ThiS is a small bacterial sulfur carrier protein. The site considered here spans several of its strands, the adjoining loops and a short helix, and mixes hydrophobic with charged side chains.

The target sequence is: MQIVLNEEPRTFAAGATVADLVGTLGLGPRRIAVEVNRAVVPRAEYGSTVLHDGDTVEVIHFVGGG

The starting binder is a nanobody: EVQLVESGGGLVQPGGSLRLSCAASGGTIRNSIMGWFRQAPGKEREFVAAILVSEEETAYADSVKGRFTISADNSKNTAYLQMNSLKPEDTAVYYCAKRRGFRVEDWGQGTLVTVSS

Here is the predicted structure of the unmutated complex.
Amino acid sequence: MQIVLNEEPRTFAAGATVADLVGTLGLGPRRIAVEVNRAVVPRAEYGSTVLHDGDTVEVIHFVGGG
Amino acid sequence: EVQLVESGGGLVQPGGSLRLSCAASGGTIRNSIMGWFRQAPGKEREFVAAILVSEEETAYADSVKGRFTISADNSKNTAYLQMNSLKPEDTAVYYCAKRRGFRVEDWGQGTLVTVSS
Repeated sequence: MQIVLNEEPRTFAAGATVADLVGTLGLGPRRIAVEVNRAVVPRAEYGSTVLHDGDTVEVIHFVGGG
Repeated sequence: EVQLVESGGGLVQPGGSLRLSCAASGGTIRNSIMGWFRQAPGKEREFVAAILVSEEETAYADSVKGRFTISADNSKNTAYLQMNSLKPEDTAVYYCAKRRGFRVEDWGQGTLVTVSS
């Protein structure tokens, strides 16, 4: 399946989750926020949030100072 | 589309405290990053504080760290800014904001805070 990650197309296996996506980035969960289709996904839901073809995902660094 | 309404501004003496509220409607704040900004007369709007609501992770401008606390109450769909040890330089219009991605998508109308003897 294909998603749009930070405005760039990316390919993932069918059934991939937000946890799988975050794992490919090497950032760890600290100080990031993930939005799927313009809504923040809570970190507790990363493993249960399944991505679908055409989803828009934004990974945002949430840092001190804004 | 989310509507944001700030309240709690007013006149307070230096060293005093105020609590600002930002009530949201038309959408939940649980899945959002909420923030507070302020603008003093003749100055650019500046960042004050932000909260990643689902994780309760917060960020503050250096000028307010240790004095201001941002929080959120999902049951009331409201974000708060507790302002302690207020100084005259904190005088500004305070704006609530909801972020989407790297930009502010929704602004409140603002509430005036005046810190003066």

All structures and binding effects here are model predictions, and experiments might show something different. Residues of ThiS are marked "target"; all others belong to the nanobody, whose binding loops are CDR1, CDR2 and CDR3.

F102 in CDR3 rests against target I60. True or false: the swap F102I would impair recognition?

Prediction: True, recognition would be impaired. The mutant has no reliable modelled placement, so contacts cannot explain the loss. Isoleucine's branching near the backbone may suit this spot poorly.

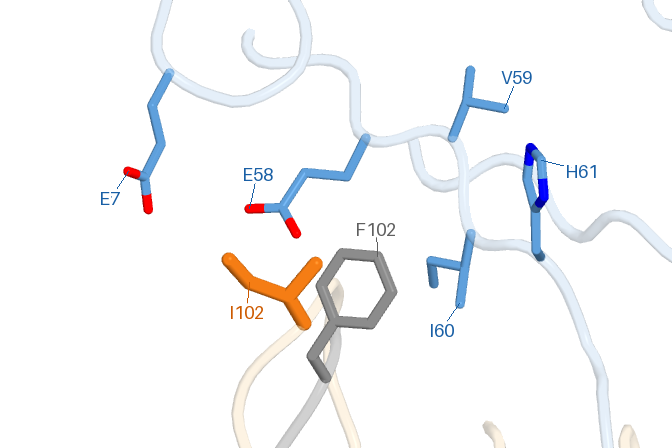
F102I near target E58, V59 and I60, with the old side chain gray, the new one orange and target residues blue. Dashes in these pictures mark polar contacts in a single prediction; the description keeps to bonds found in a majority of the models.

E55 in CDR2 lies against target R43 and hydrogen-bonds to its backbone. Does E55P help or hurt?

Prediction: It hurts, and no dependable complex emerges. Proline lacks a hydrogen-bonding side chain and restricts the backbone, either of which could unsettle this loop.

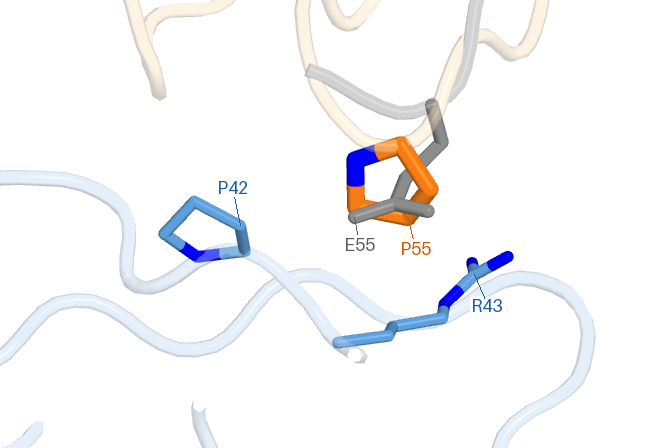
E55P, overlaid on the earlier design's pose, beside target P42 and R43.

I51 in CDR2 grazes target F62, while in CDR3, R100 presses on the like-charged target R38 and F102 on target I60. What happens to binding with I51R, R100K and F102Q?

Prediction: Binding decreases. The mutant's placement is uncertain, and no single swap can be blamed.

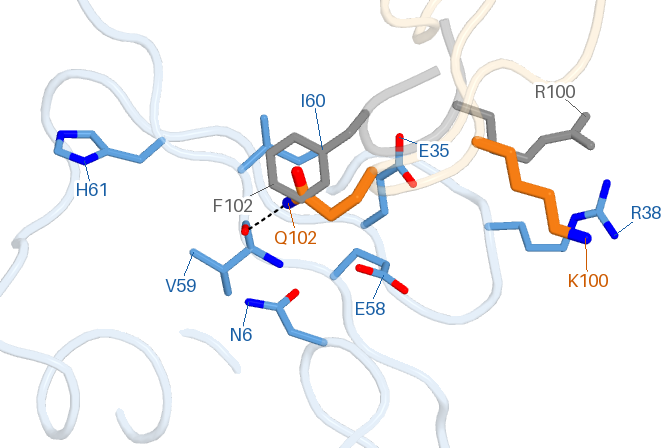
F102Q and R100K with target E35, R38 and I60.

In CDR2, S54 touches target P42, E55 bonds to the backbone of target R43, and E57 salt-bridges target R43 while touching target F62. How do S54L, E55D and E57L look for binding?

Prediction: Unremarkable, with binding about unchanged, so the starting design stays. L54 and D55 preserve the old contacts, while L57 loses the salt bridge and lies against target R31 and F62. Elsewhere, T58 and Y60 gain backbone hydrogen bonds and N31 loses a bond to target V40. Gains and losses may cancel.

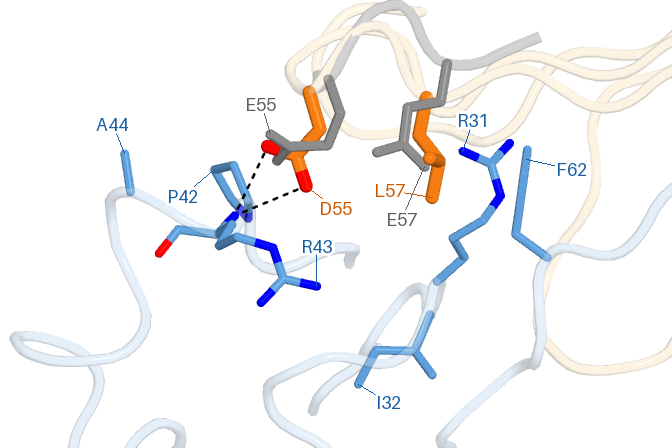
E57L and E55D with target R31, P42, R43 and F62.

N31 in CDR1 hydrogen-bonds to target V40. In CDR2, L52 nestles against target A33, V40 and F62, and A59 skims target F62 to G64. True or false: N31R, L52Y and A59Y together would impair recognition?

Prediction: True, recognition would suffer, and the complex cannot be modelled with confidence. The bulky tyrosines may crowd the interface, though this mutant alone cannot show that.

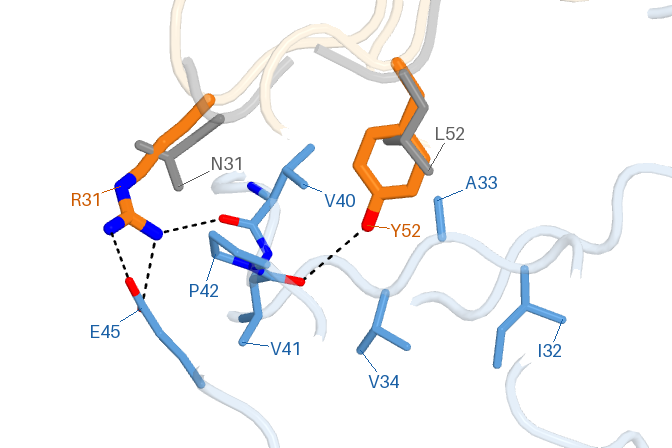
L52Y and N31R with target A33, V40, P42 and E45.

N31 touches target V40 and bonds to its backbone through both main chain and side chain. Does N31R alone help or hurt?

Prediction: It helps, and this becomes the best design so far. The arginine keeps both bonds, meets target P42 and salt-bridges target E45, while the T58 backbone gains a bond to target R31. A long, positive side chain probably suits the nearby acid. The previous mutant's loss now points toward one or both tyrosines.

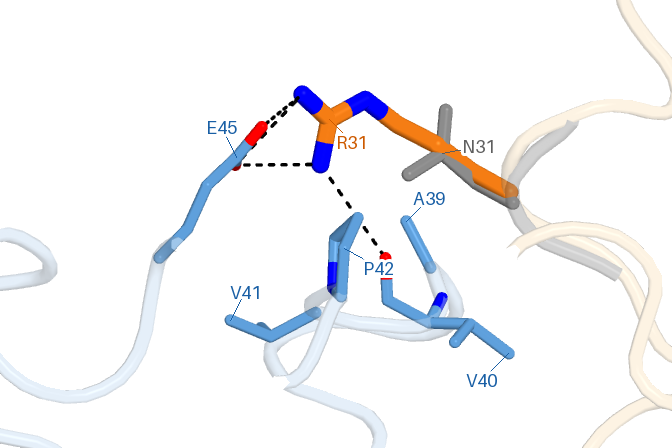
N31R with target V40, P42 and E45.

The nanobody's R31 now pairs with target E45, L52 sits on target A33, V40 and F62, and R99 in CDR3 brushes target E35, I60 and G66. What happens to binding with R31E, L52F and R99K?

Prediction: Binding decreases sharply, with no trustworthy placement. Glutamate may repel target E45, and phenylalanine may be too large, but their effects are not separated here.

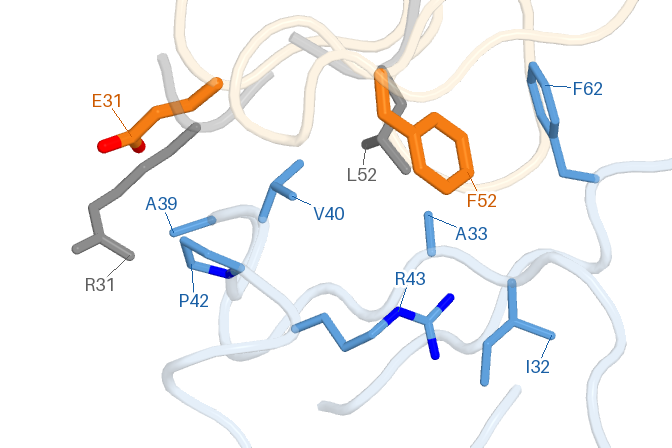
L52F and R31E with target A33, V40, P42 and F62.

R30 in CDR1 salt-bridges target E45, L52 covers target A33, V40 and F62, and F102 touches target E58 and I60. How do R30P, L52S and F102W look for binding?

Prediction: Poor; binding deteriorates. The new contacts are uncertain, but removing a charge pair and shrinking a hydrophobic side chain are both plausible costs.

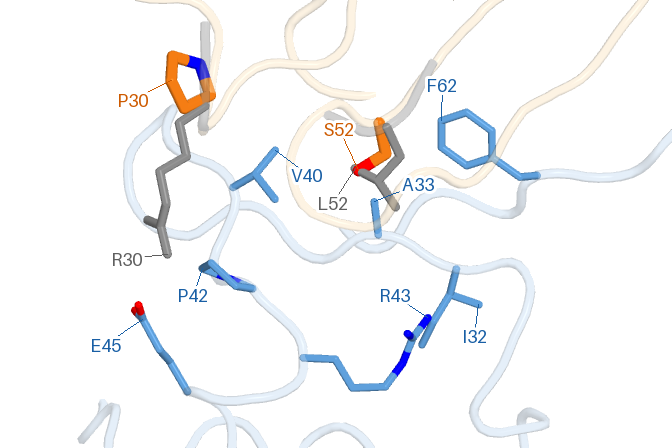
L52S and R30P with target A33, V40, E45 and F62.

S32 in CDR1 lightly touches target V40, S54 rests on target P42, and A59 grazes target F62 and G64. True or false: S32R, S54L and A59M would impair recognition?

Prediction: True, and severely, with no convincing complex. All three swaps add bulk. Since S54L was tolerated in another combination, crowding at 32 or 59 seems likelier.

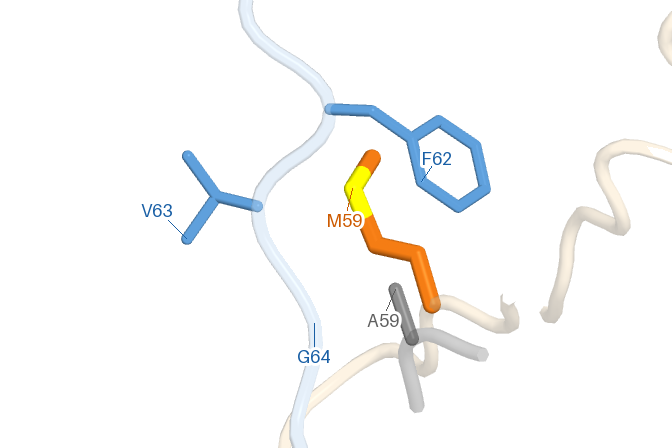
A59M with target F62, V63 and G64.

L52 occupies the hydrophobic patch of target A33, V40 and F62. Does L52F alone help or hurt?

Prediction: It hurts greatly, leaving no reliable placement. Both side chains are hydrophobic, so shape is the likely issue: a rigid ring may not fit where leucine does. This swap could also account for much of the earlier loss alongside R31E and R99K.

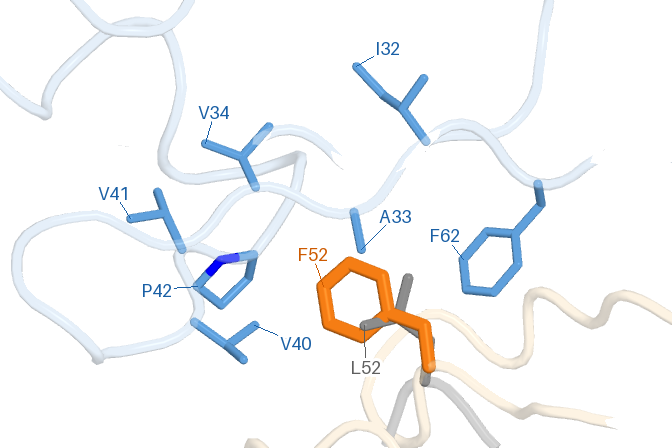
L52F with target A33, V40 and F62.

R30 pairs with target E45, E55 bonds to the backbone of target R43, and E57 pairs with target R31 and R43 beside target F62. What happens to binding with R30I, E55A and E57I?

Prediction: Binding decreases, and the bound arrangement is unclear. Nonpolar side chains cannot make these salt bridges or the hydrogen bond, and losing them all together may cost too much.

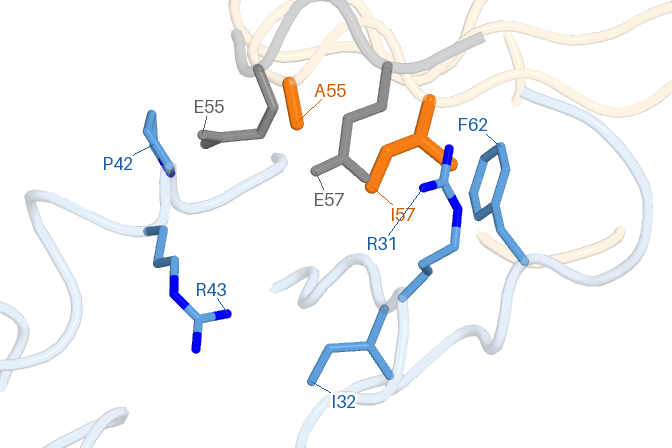
E57I and E55A with target R31, R43 and F62.

S32 skims target V40, its CDR1 neighbour I33 leans on target F62, and R100 abuts target R38. How do S32N, I33T and R100G look for binding?

Prediction: Poor; binding weakens. N32 only brushes target R38 and V40, T33 target V40 and F62, and G100 target E35. Lost packing may outweigh any relief from charge repulsion.

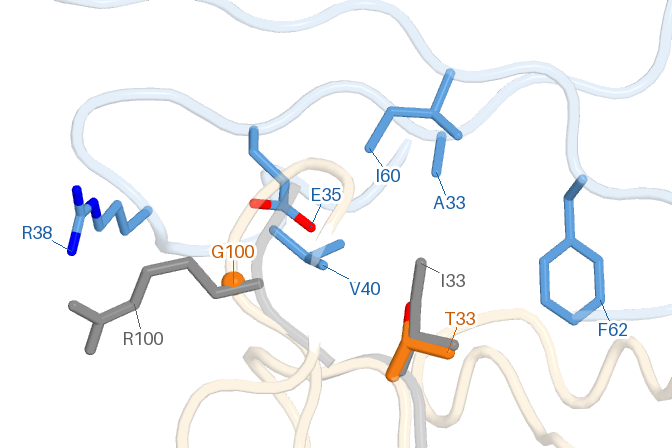
I33T and R100G with target E35, R38, V40 and F62.

F102 lies against target E58 and I60. True or false: F102L would impair recognition?

Prediction: False; recognition stays about steady, and the swap is not carried forward. Leucine scarcely reaches target I60, suggesting that the ring's packing is dispensable and that F102I lost ground for another reason.

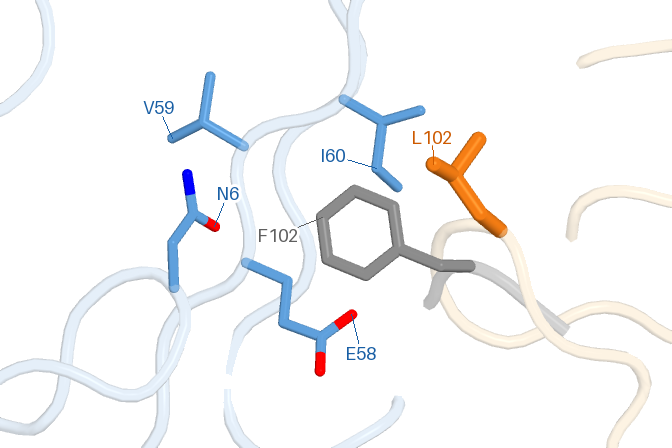
F102L with target E58, V59 and I60.

The backbones of T58 in CDR2 and G101 in CDR3 hydrogen-bond to target R31 and E35 respectively, and R100 meets target R38. Do T58S, R100K and G101S help or hurt?

Prediction: They hurt. Both bonds disappear, S58 and K100 make only glancing contacts, and S101 settles against target R38. Glycine may permit a backbone shape needed to reach target E35, though its role is not isolated.

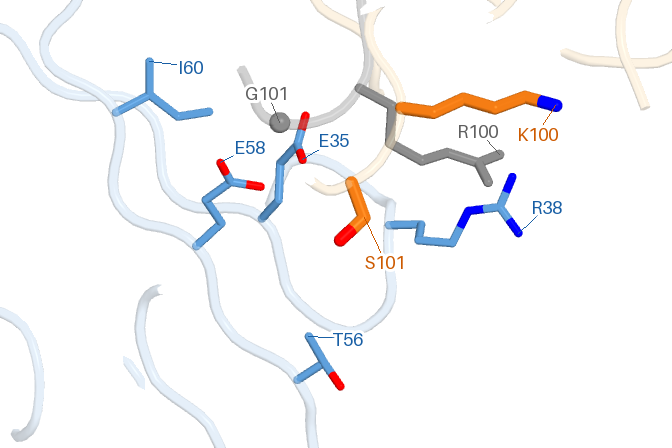
G101S and R100K with target E35 and R38.

R99 grazes target E35, I60 and G66, R100 sits against target R38, and F102 touches target E58 and I60. What happens to binding with R99L, R100S and F102R?

Prediction: Binding increases, and all three swaps join the best design so far. S100 hydrogen-bonds to target E35, which L99 only brushes, and R102 has no persistent contact. Trading repulsion near target R38 for a hydrogen bond is a plausible reason, but the credit belongs to the set.

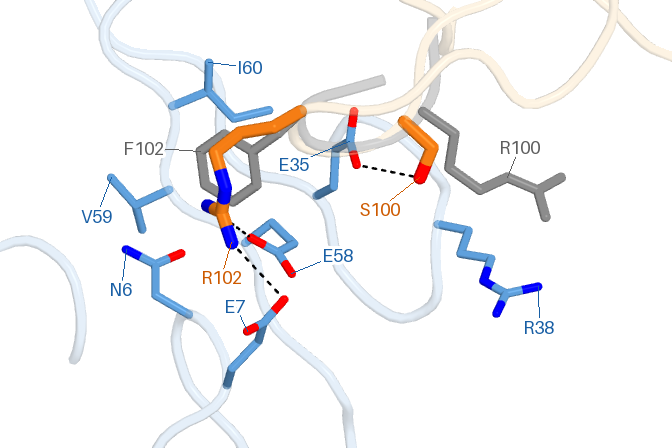
F102R and R100S with target E35, R38, E58 and I60.

E57 touches target R31 and F62 and salt-bridges target R31 and R43. In CDR3, K98 skims target R38 and S100 bonds to target E35. How do E57F, K98R and S100V look for binding?

Prediction: Promising: binding improves, and the swaps are kept. F57 lies against target R31 and F62 without the salt bridges, V100 trades the hydrogen bond for contact with target R38, and R98 has no lasting target contact. R30 replaces the nanobody's R31 against target P42, and A50 loses its packing on target F62. Nonpolar packing may more than repay the lost polar bonds, though no swap was tested alone.

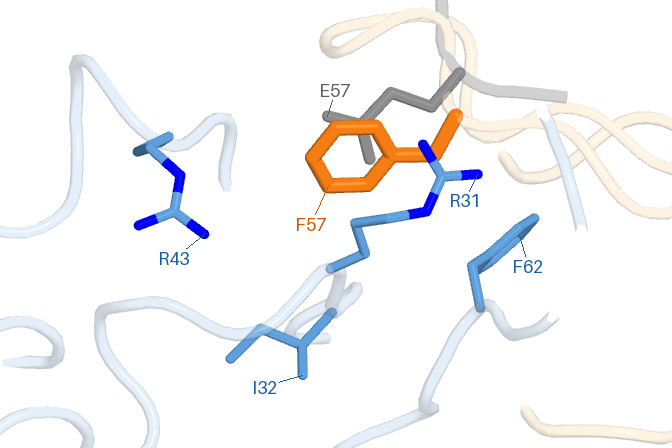
E57F with target R31, R43 and F62.

This mutant is the best overall and is predicted to bind far better than the start. It carries N31R, E57F, K98R, R99L, R100V and F102R.

Its sequence is: EVQLVESGGGLVQPGGSLRLSCAASGGTIRRSIMGWFRQAPGKEREFVAAILVSEEFTAYADSVKGRFTISADNSKNTAYLQMNSLKPEDTAVYYCARLVGRRVEDWGQGTLVTVSS

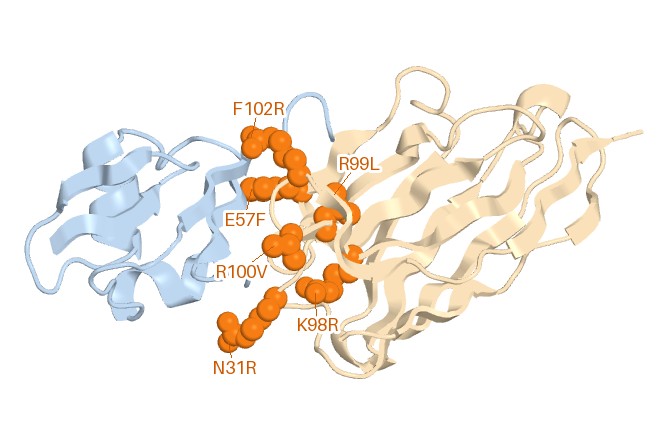
The final complex, with ThiS pale blue, the nanobody pale orange and side chains that differ from the start as orange spheres.

Against ThiS, the predictions favor a hydrophobic centre with polar contacts around it. I33 and L52 cover target A33 and F62, with L52 also reaching target V40 and F57 lying on target R31 and F62. Arginines at 30 and 31 pair with target E45, and N31R is the only gain traced to a single swap. S54 rests on target P42, E55 bonds to the backbone of target R43, and the backbones at 31, 58 and 101 bond to target V40, R31 and E35 respectively. Near target R38, the favored design has an uncharged valine at 100 and a salt bridge from E105, while position 102 need not be aromatic.

The clearest thing to avoid is phenylalanine at 52, followed by proline at 55 and isoleucine at 102. Less certainly, because the swaps came in groups, the predictions disfavor an acid at 31, bulk at 32 or 59, and giving up I33 or G101.